Designing a minibinder against a Roseovarius DUF4177 protein

The target is a DUF4177 domain-containing protein from Roseovarius, possibly just one domain of it. Its binding site combines a helix bearing hydrophobic and acidic side chains with neighboring strands and loops.

Target sequence: MPLYEYKVLPAPTRGRKAPGVKTPEARFALGVEDLLNDMGRAGWEYLRTDILPSEERQGLTSTHTVYRSVAVFRREVVIPGTTQTTATDTAPDTAPLTPRSPDVIETD

Starting 80-residue minibinder: SEELYDEPWYEPFVNPNGDRYLVIVAPDEERKLFFALAFELNENGTVKSVYKLASKPKSKNSREIKAELFEEAIEKLRRR

In silico complex, binder last:
């Protein structure tokens, strides 16, 4: 069974300003795209967004409920010597010393 | 009760072809409307494409307007 870790972040609720990005739709898309790409590149899978109540202080003696959107991600934890990949394609006594991907693109 | 209706709604959606999307219905306070975006996702969760699917003017029934937008967006994604 794979082990998972979870990460909960604020979900974007406002657009992000940038040069040449003028509409609210485009500003909002920029913020969400950045979140999704940053998390995806780090191996995190988006699961869901929840709106959660939060009791927050307003002044010295009062509180009010604020709703905050949170995005929930998960990522598989890889423990050395453990694999969740089916080993049916693993040949016996195969010596997998081949480097993963080369850091040089072989093109002509 | 609670004023949840101005928060953006986020919903993952997988269309019949297995394409993964994150659908968002969000307010535009300047123009007094809601808009629906869809983010088509690669297998690793990064963004492949972004689509603006619909918009509707706000009314005093914001929850209903957002639900209608979400349904419209999902229907468009089903046909892709």
């Amino acid at each position: 069974m794979p082990l998972y870790e979870y990460k909960v972040l604020p979900a974007p609720t406002r657009g992000r300003k940038a040069p040449g990005v003028k509409t609210p739709e485009a500003r909002f898309a920029l913020g969400v795209e950045d979140l999704l790409n940053d998390m995806g590149r780090a191996g995190w899978e988006y699961l869901r967004t929840d709106i959660l109540p939060s009791e927050e202080r307003q002044g010295l003696t009062s509180t009010h409920t604020v709703y905050r959107s949170v995005a929930v991600f998960r990522r598989e934890v890889v423990i050395p010597g453990t694999t969740q990949t089916t080993a049916t394609d693993t040949a016996p006594d195969t010596a997998p010393l081949t480097p993963r991907s080369p850091d040089v693109i072989e093109t002509d | 009760s609670e004023e949840l209706y101005d928060e953006p709604w986020y919903e993952p959606f997988v269309n019949p072809n297995g394409d993964r999307y994150l659908v968002i219905v969000a307010p535009d306070e300047e123009r007094k409307l809601f808009f629906a975006l869809a983010f088509e996702l690669n297998e690793n969760g990064t963004v492949k494409s972004v689509y603006k699917l619909a918009s509707k003017p706000k009314s005093k029934n914001s929850r209903e307007i957002k639900a209608e937008l979400f349904e419209e967006a999902i229907e468009k994604l089903r046909r892709r």

All structures and binding outcomes here come from computation, not measurement. Every mutation is in the binder, and each mutant is made from and compared with the baseline, the best design so far.

1. Q: Leu37 rests against target Glu25 and Ala29, and binder Phe39 against target Ala29, Val32 and Leu36. Is Leu37Val+Phe39Gln predicted to be the better binder? A: No, predicted far worse, with no reliable bound structure. Shrinking one side chain and making the other polar probably strips hydrophobic cover from the target helix, though their effects cannot be separated.

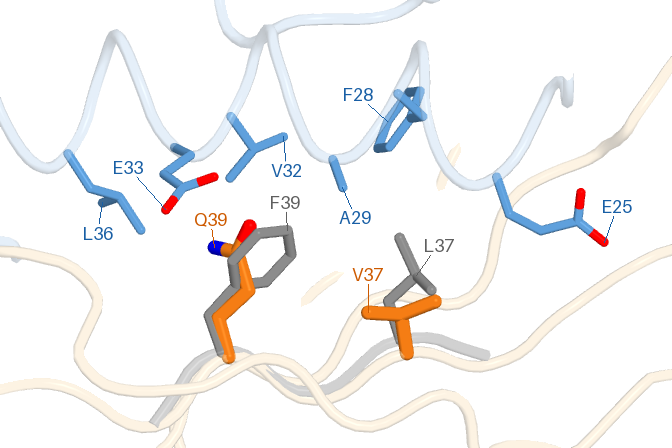
Leu37Val+Phe39Gln on the baseline's pose, with old side chains gray, new ones orange, and target residues, including Glu25, Ala29, Val32 and Leu36, blue. Dashes in these pictures mark polar contacts in a single prediction; some don't hold up in repeat predictions, and the text doesn't count them.

2. Q: Tyr10, in the binder's first strand, touches target Ala11 and Thr49 and hydrogen-bonds to the backbone of target Pro12. Does Tyr10Ser make a better predicted binder? A: No, it is about the same, and the baseline stays. The binder shifts, Ser10 makes a backbone hydrogen bond to target Tyr46, and binder Trp9 meets target Pro12, Val32 and Tyr46. These gains may offset the lost ring and the contacts that binder Pro8 and Phe35 give up.

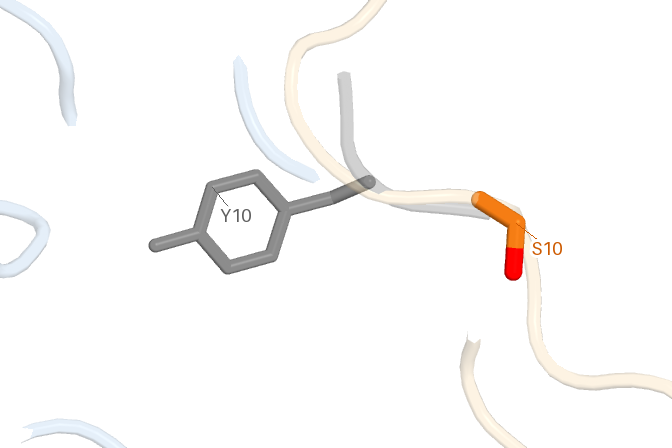
Tyr10Ser, with the old binder laid onto the new pose.

3. Q: Leu37 reaches target Glu25 and Ala29 from the binder's third strand. Is Leu37Pro likely to strengthen binding? A: No, it is predicted to weaken it greatly. No convincing complex emerges. Proline lacks a backbone NH and leucine's reach, so it may disturb both the strand and its packing.

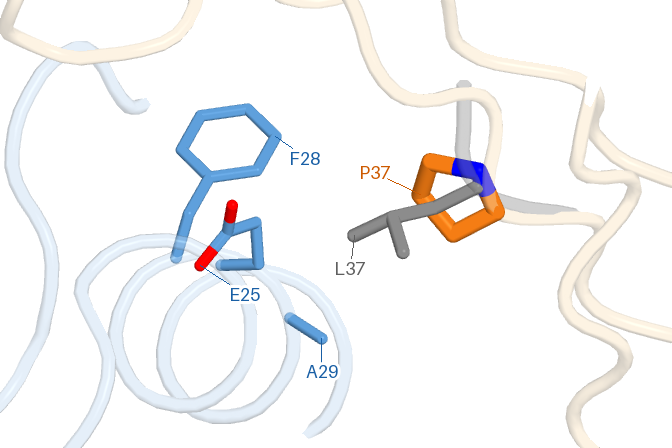
Leu37Pro beside target Glu25, Phe28 and Ala29.

4. Q: Leu37 and Lys52 both touch target Glu25, with the fourth-strand lysine forming a salt bridge. Is Leu37Thr+Lys52Gln predicted to bind less well than the baseline? A: Yes, far less well, and its placement is uncertain. Reduced hydrophobic bulk, the missing positive charge, or both could be responsible.

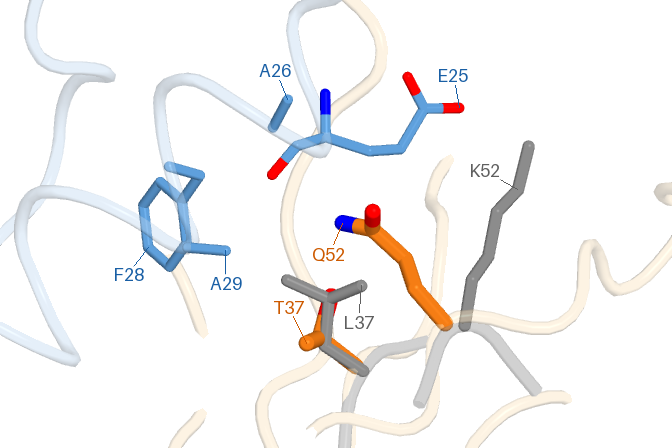
Leu37Thr+Lys52Gln on the baseline's pose, near target Glu25, Ala26, Phe28 and Ala29.

5. Q: Ala26, in the second strand, lies against target Phe28. Does Ala26Met affect predicted binding? A: It seems to: binding weakens sharply. Met26 still touches target Phe28, so the contacts alone do not explain the drop. The longer side chain may crowd a space suited to a methyl group.

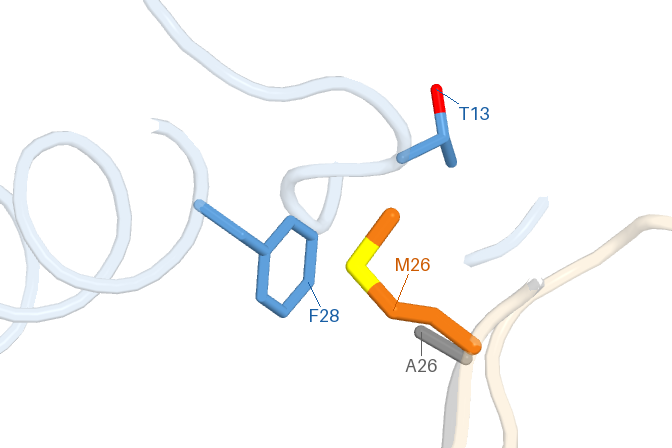
Ala26Met beside target Thr13 and Phe28.

6. Q: Glu2, in the binder's opening loop, has no lasting contact with the target. Is Glu2Asn predicted to be the better binder? A: Yes, predicted better, and it becomes the baseline. Asn2 has no lasting contact either, although binder Val50 now meets target Glu33. Removing a negative charge might help against an acidic target, but any effect appears indirect.

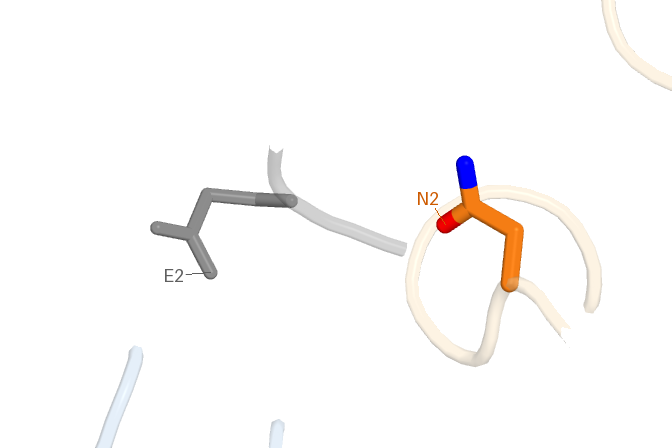
Glu2Asn, with the old binder laid onto the new pose.

7. Q: Pro12, in the first strand, touches target Tyr46, while binder Val50, in the fourth, touches target Glu33. Is Pro12Leu+Val50Ile likely to strengthen binding? A: No, it is predicted to be neutral and is not kept. Leu12 retains the tyrosine contact. Ile50 adds packing against target Ala29 and a backbone hydrogen bond with target Ile105, so extra contacts need not improve a design.

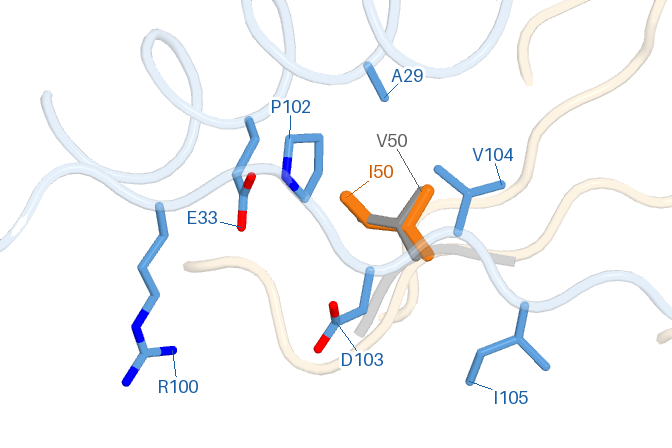
Val50Ile among target residues including Ala29, Glu33 and Ile105.

8. Q: Leu37 now touches target Glu25, and the binder's loop residue Asn44 only grazes target Gly40 and Trp44. Is Leu37Thr+Asn44Asp expected to bind less well than the baseline? A: Yes, far less well, with no dependable bound arrangement. The recurring losses when Leu37 changes cast suspicion on the threonine, but the added charge may contribute.

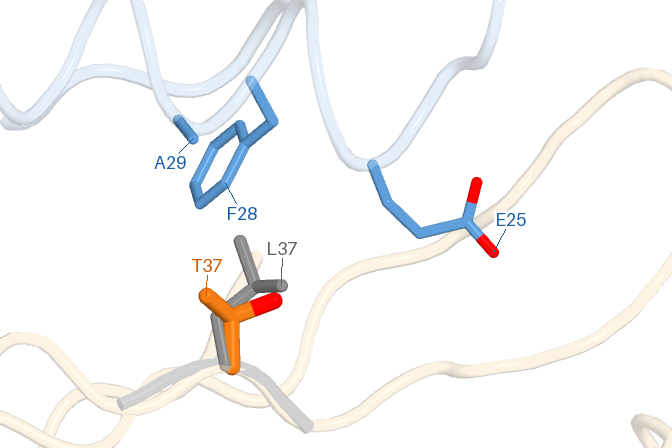
Leu37Thr beside target Glu25, Phe28 and Ala29.

9. Q: Glu7, in the opening loop, touches target Ile51 and hydrogen-bonds to target Ser69, while Lys76, in the binder's helix, has no persistent partner. Does Glu7Asp+Lys76Ala affect predicted binding? A: It seems to: binding weakens. Asp7 only brushes target Tyr67 and Ser69, and Ala76 stays out of steady contact. Binder Arg20 gains a salt bridge to target Glu45, while binder Val50 leaves target Glu33. Aspartate may be too short for the hydrogen bond, though neither mutation is tested alone.

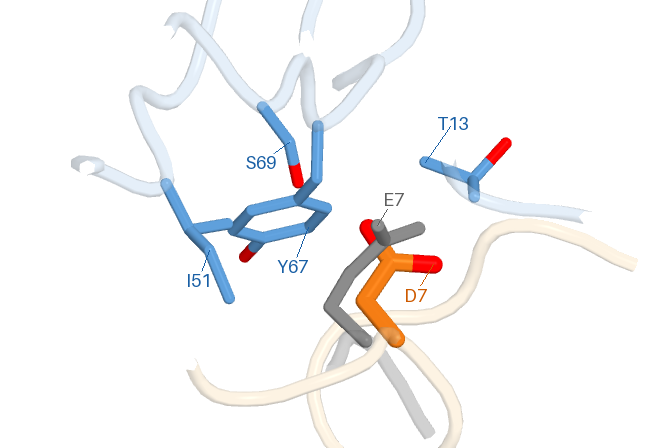
Glu7Asp near target Thr13, Ile51, Tyr67 and Ser69.

10. Q: Pro12 touches target Tyr46, and Ile24, in the binder's second strand, touches target Phe28 and Val32. Is Pro12Leu+Ile24Val predicted to be the better binder? A: Yes, predicted better, and both mutations join Glu2Asn in the baseline. Leu12 keeps target Tyr46, while Val24 keeps only target Phe28. Binder Tyr10 now reaches target Val32, and binder Leu37 reaches target Phe28. Valine may let its neighbors settle closer, and leucine may suit a strand better than proline, but the credit belongs to the pair.

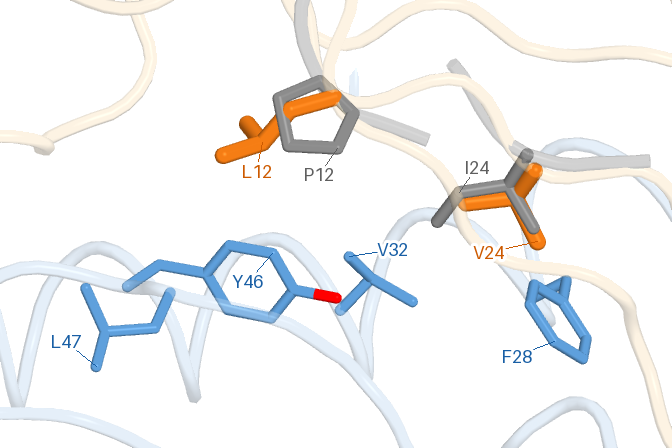
Pro12Leu+Ile24Val with target Phe28, Val32, Tyr46 and Leu47.

11. Q: Tyr10 now lies against target Ala11, Phe28, Val32 and Thr49, and still hydrogen-bonds to target Pro12. Does Tyr10Ser make this baseline a better predicted binder? A: No, a far worse one. Ser10 hydrogen-bonds to target Tyr46 and Thr49, but binder Leu4 and Pro8 lose packing, and binder Asp28 sits near the like-charged target Glu25. Compared with mutant 2, the ring probably carries more of the interface, and binder Trp9 gains no compensating contacts.

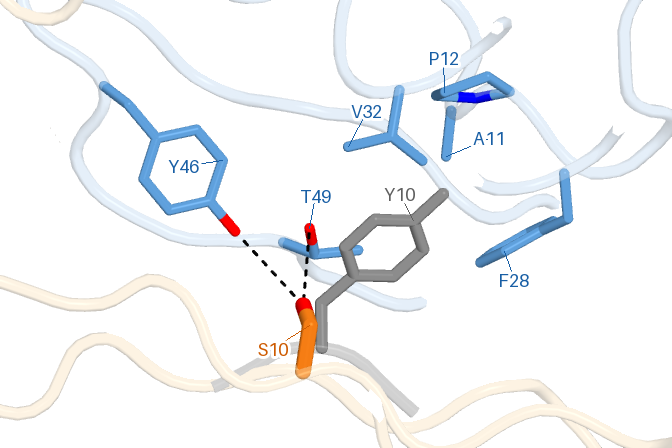
Tyr10Ser with target Ala11, Pro12, Phe28, Val32, Tyr46 and Thr49.

12. Q: Phe39, in the third strand, covers target Ala29, Val32 and Leu36. Is Phe39Met likely to strengthen binding? A: No, it is predicted to weaken it. Met39 misses target Leu36, and binder Leu37 loses target Phe28. A broad, rigid ring probably covers this stretch of helix better than a flexible chain.

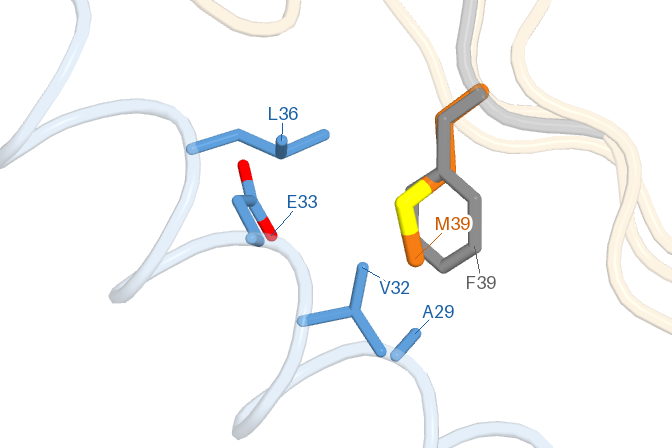
Phe39Met beside target Ala29, Val32, Glu33 and Leu36.

13. Q: Arg20, in the second strand, makes only glancing contact with target Glu45. Is Arg20Ser predicted to bind less well than the baseline? A: No, about as well, and the baseline stays. Ser20 has no regular target partner, suggesting that this position contributes little.

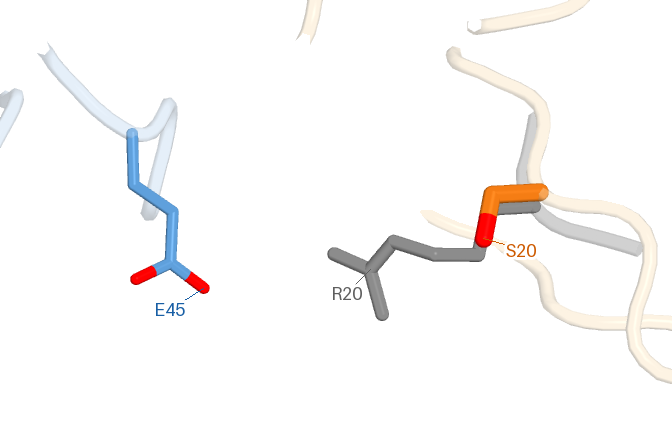
Arg20Ser near target Glu45.

14. Q: The loop residue Pro8 touches target Thr13 and Phe28, while Phe35, in the binder's third strand, touches target Pro24, Glu25 and Phe28. Does Pro8Ala+Phe35Tyr affect predicted binding? A: It seems to: binding weakens greatly. Ala8 hardly reaches target Phe28, binder Tyr35 and Asp28 lose target Pro24, and binder Tyr10 and Leu37 also shed contacts. Losing the proline ring or adding a hydroxyl could each loosen the packing around the helix.

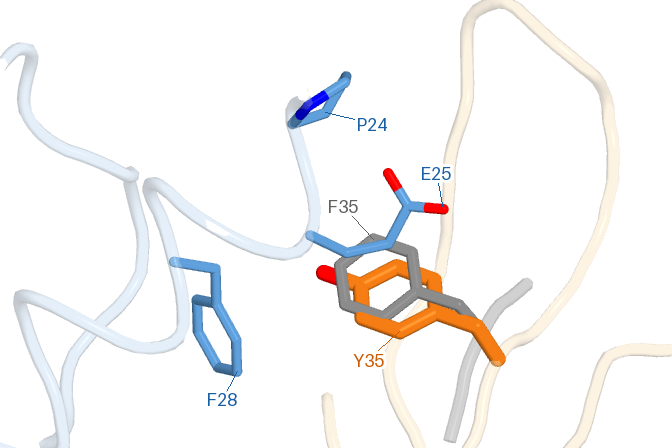
Phe35Tyr beside target Pro24, Glu25 and Phe28.

15. Q: Pro8 touches target Thr13 and Phe28. Binder Lys52 forms a salt bridge with target Glu25, touches target Glu106 and pairs its backbone with target Ile105 and Thr107. Is Pro8Gln+Lys52Met predicted to be the better binder? A: No, predicted worse. Gln8 keeps only target Phe28, Met52 merely grazes target Glu25, and binder Glu7 loses its hydrogen bond. Binder Asp28 also approaches target Glu25, so poorer charge pairing may add to the lost contacts, though neither mutation is isolated.

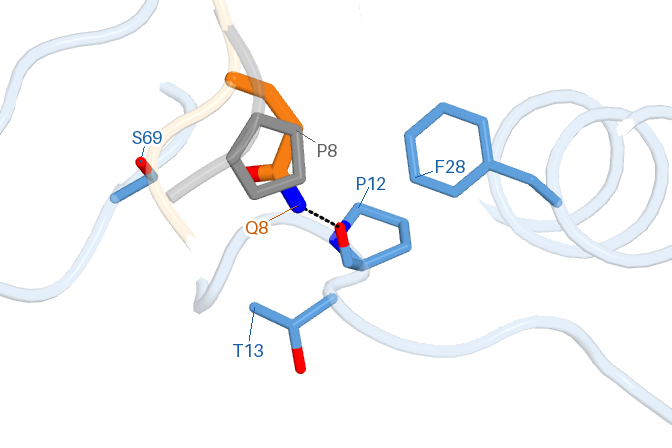
Pro8Gln near target Pro12, Thr13, Phe28 and Ser69.

16. Q: Leu37 nestles against target Glu25, Phe28 and Ala29. Does Leu37Ser make a better predicted binder? A: No, a far worse one. Ser37 holds no lasting target contact. This single mutation suggests that the position needs hydrophobic reach, consistent with the valine, proline and threonine mutants.

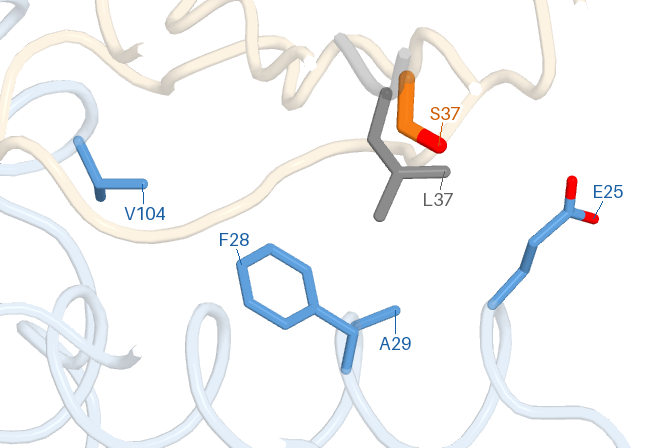
Leu37Ser with target Glu25, Phe28, Ala29 and Val104.

17. Q: Leu12 touches target Tyr46, and binder Leu37 touches target Glu25, Phe28 and Ala29. Is Leu12Ala+Leu37Thr likely to strengthen binding? A: No, it is predicted to weaken it greatly. The binder cannot be placed reliably. Both mutations remove hydrophobic surface, and although earlier mutants point toward position 37, Ala12 may share the blame.

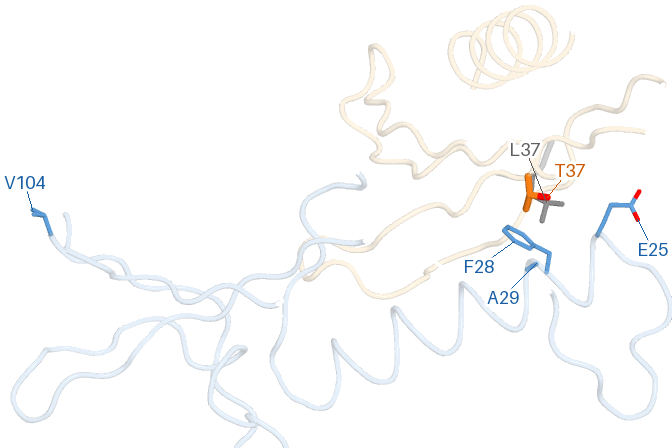
Leu37Thr with target Glu25, Phe28, Ala29 and Val104.

The best design is Glu2Asn+Pro12Leu+Ile24Val. It is predicted to bind far better than the start, and its interface is modelled with confidence.

Final sequence: SNELYDEPWYELFVNPNGDRYLVVVAPDEERKLFFALAFELNENGTVKSVYKLASKPKSKNSREIKAELFEEAIEKLRRR

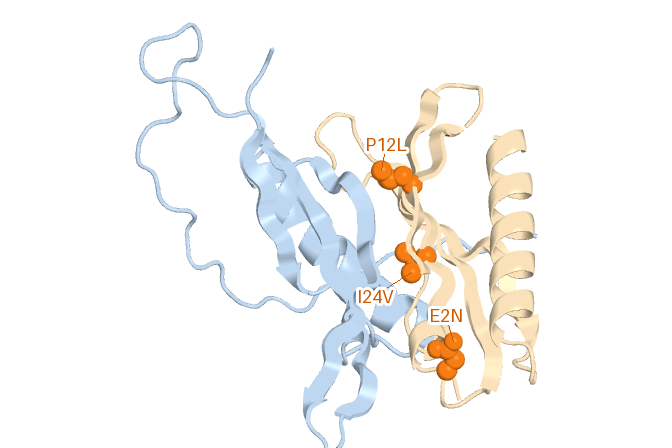
The final complex, with the target pale blue, the binder pale orange and side chains that differ from the start as orange spheres.

The predictions favor a hydrophobic sheet laid over target Phe28, Ala29, Val32 and Leu36. In the binder, that means leucine at 37, an aromatic ring at 39, a small residue at 26 and, in the final arrangement, tyrosine at 10. Leu12 and Val24 are favored together, and Asn2 helps without a steady contact. Pro8 and Phe35 look worth keeping, though the evidence comes from double mutants.

With the same caution, the predictions favor polar partners around that core: binder Glu7 to reach target Ser69, and binder Lys52 to pair with target Glu25 while the fourth strand hydrogen-bonds to the target's tail. They argue against shorter or polar side chains or proline at binder position 37, methionine at 26 or 39, and assuming that a mutation tolerated in one baseline stays harmless in the next.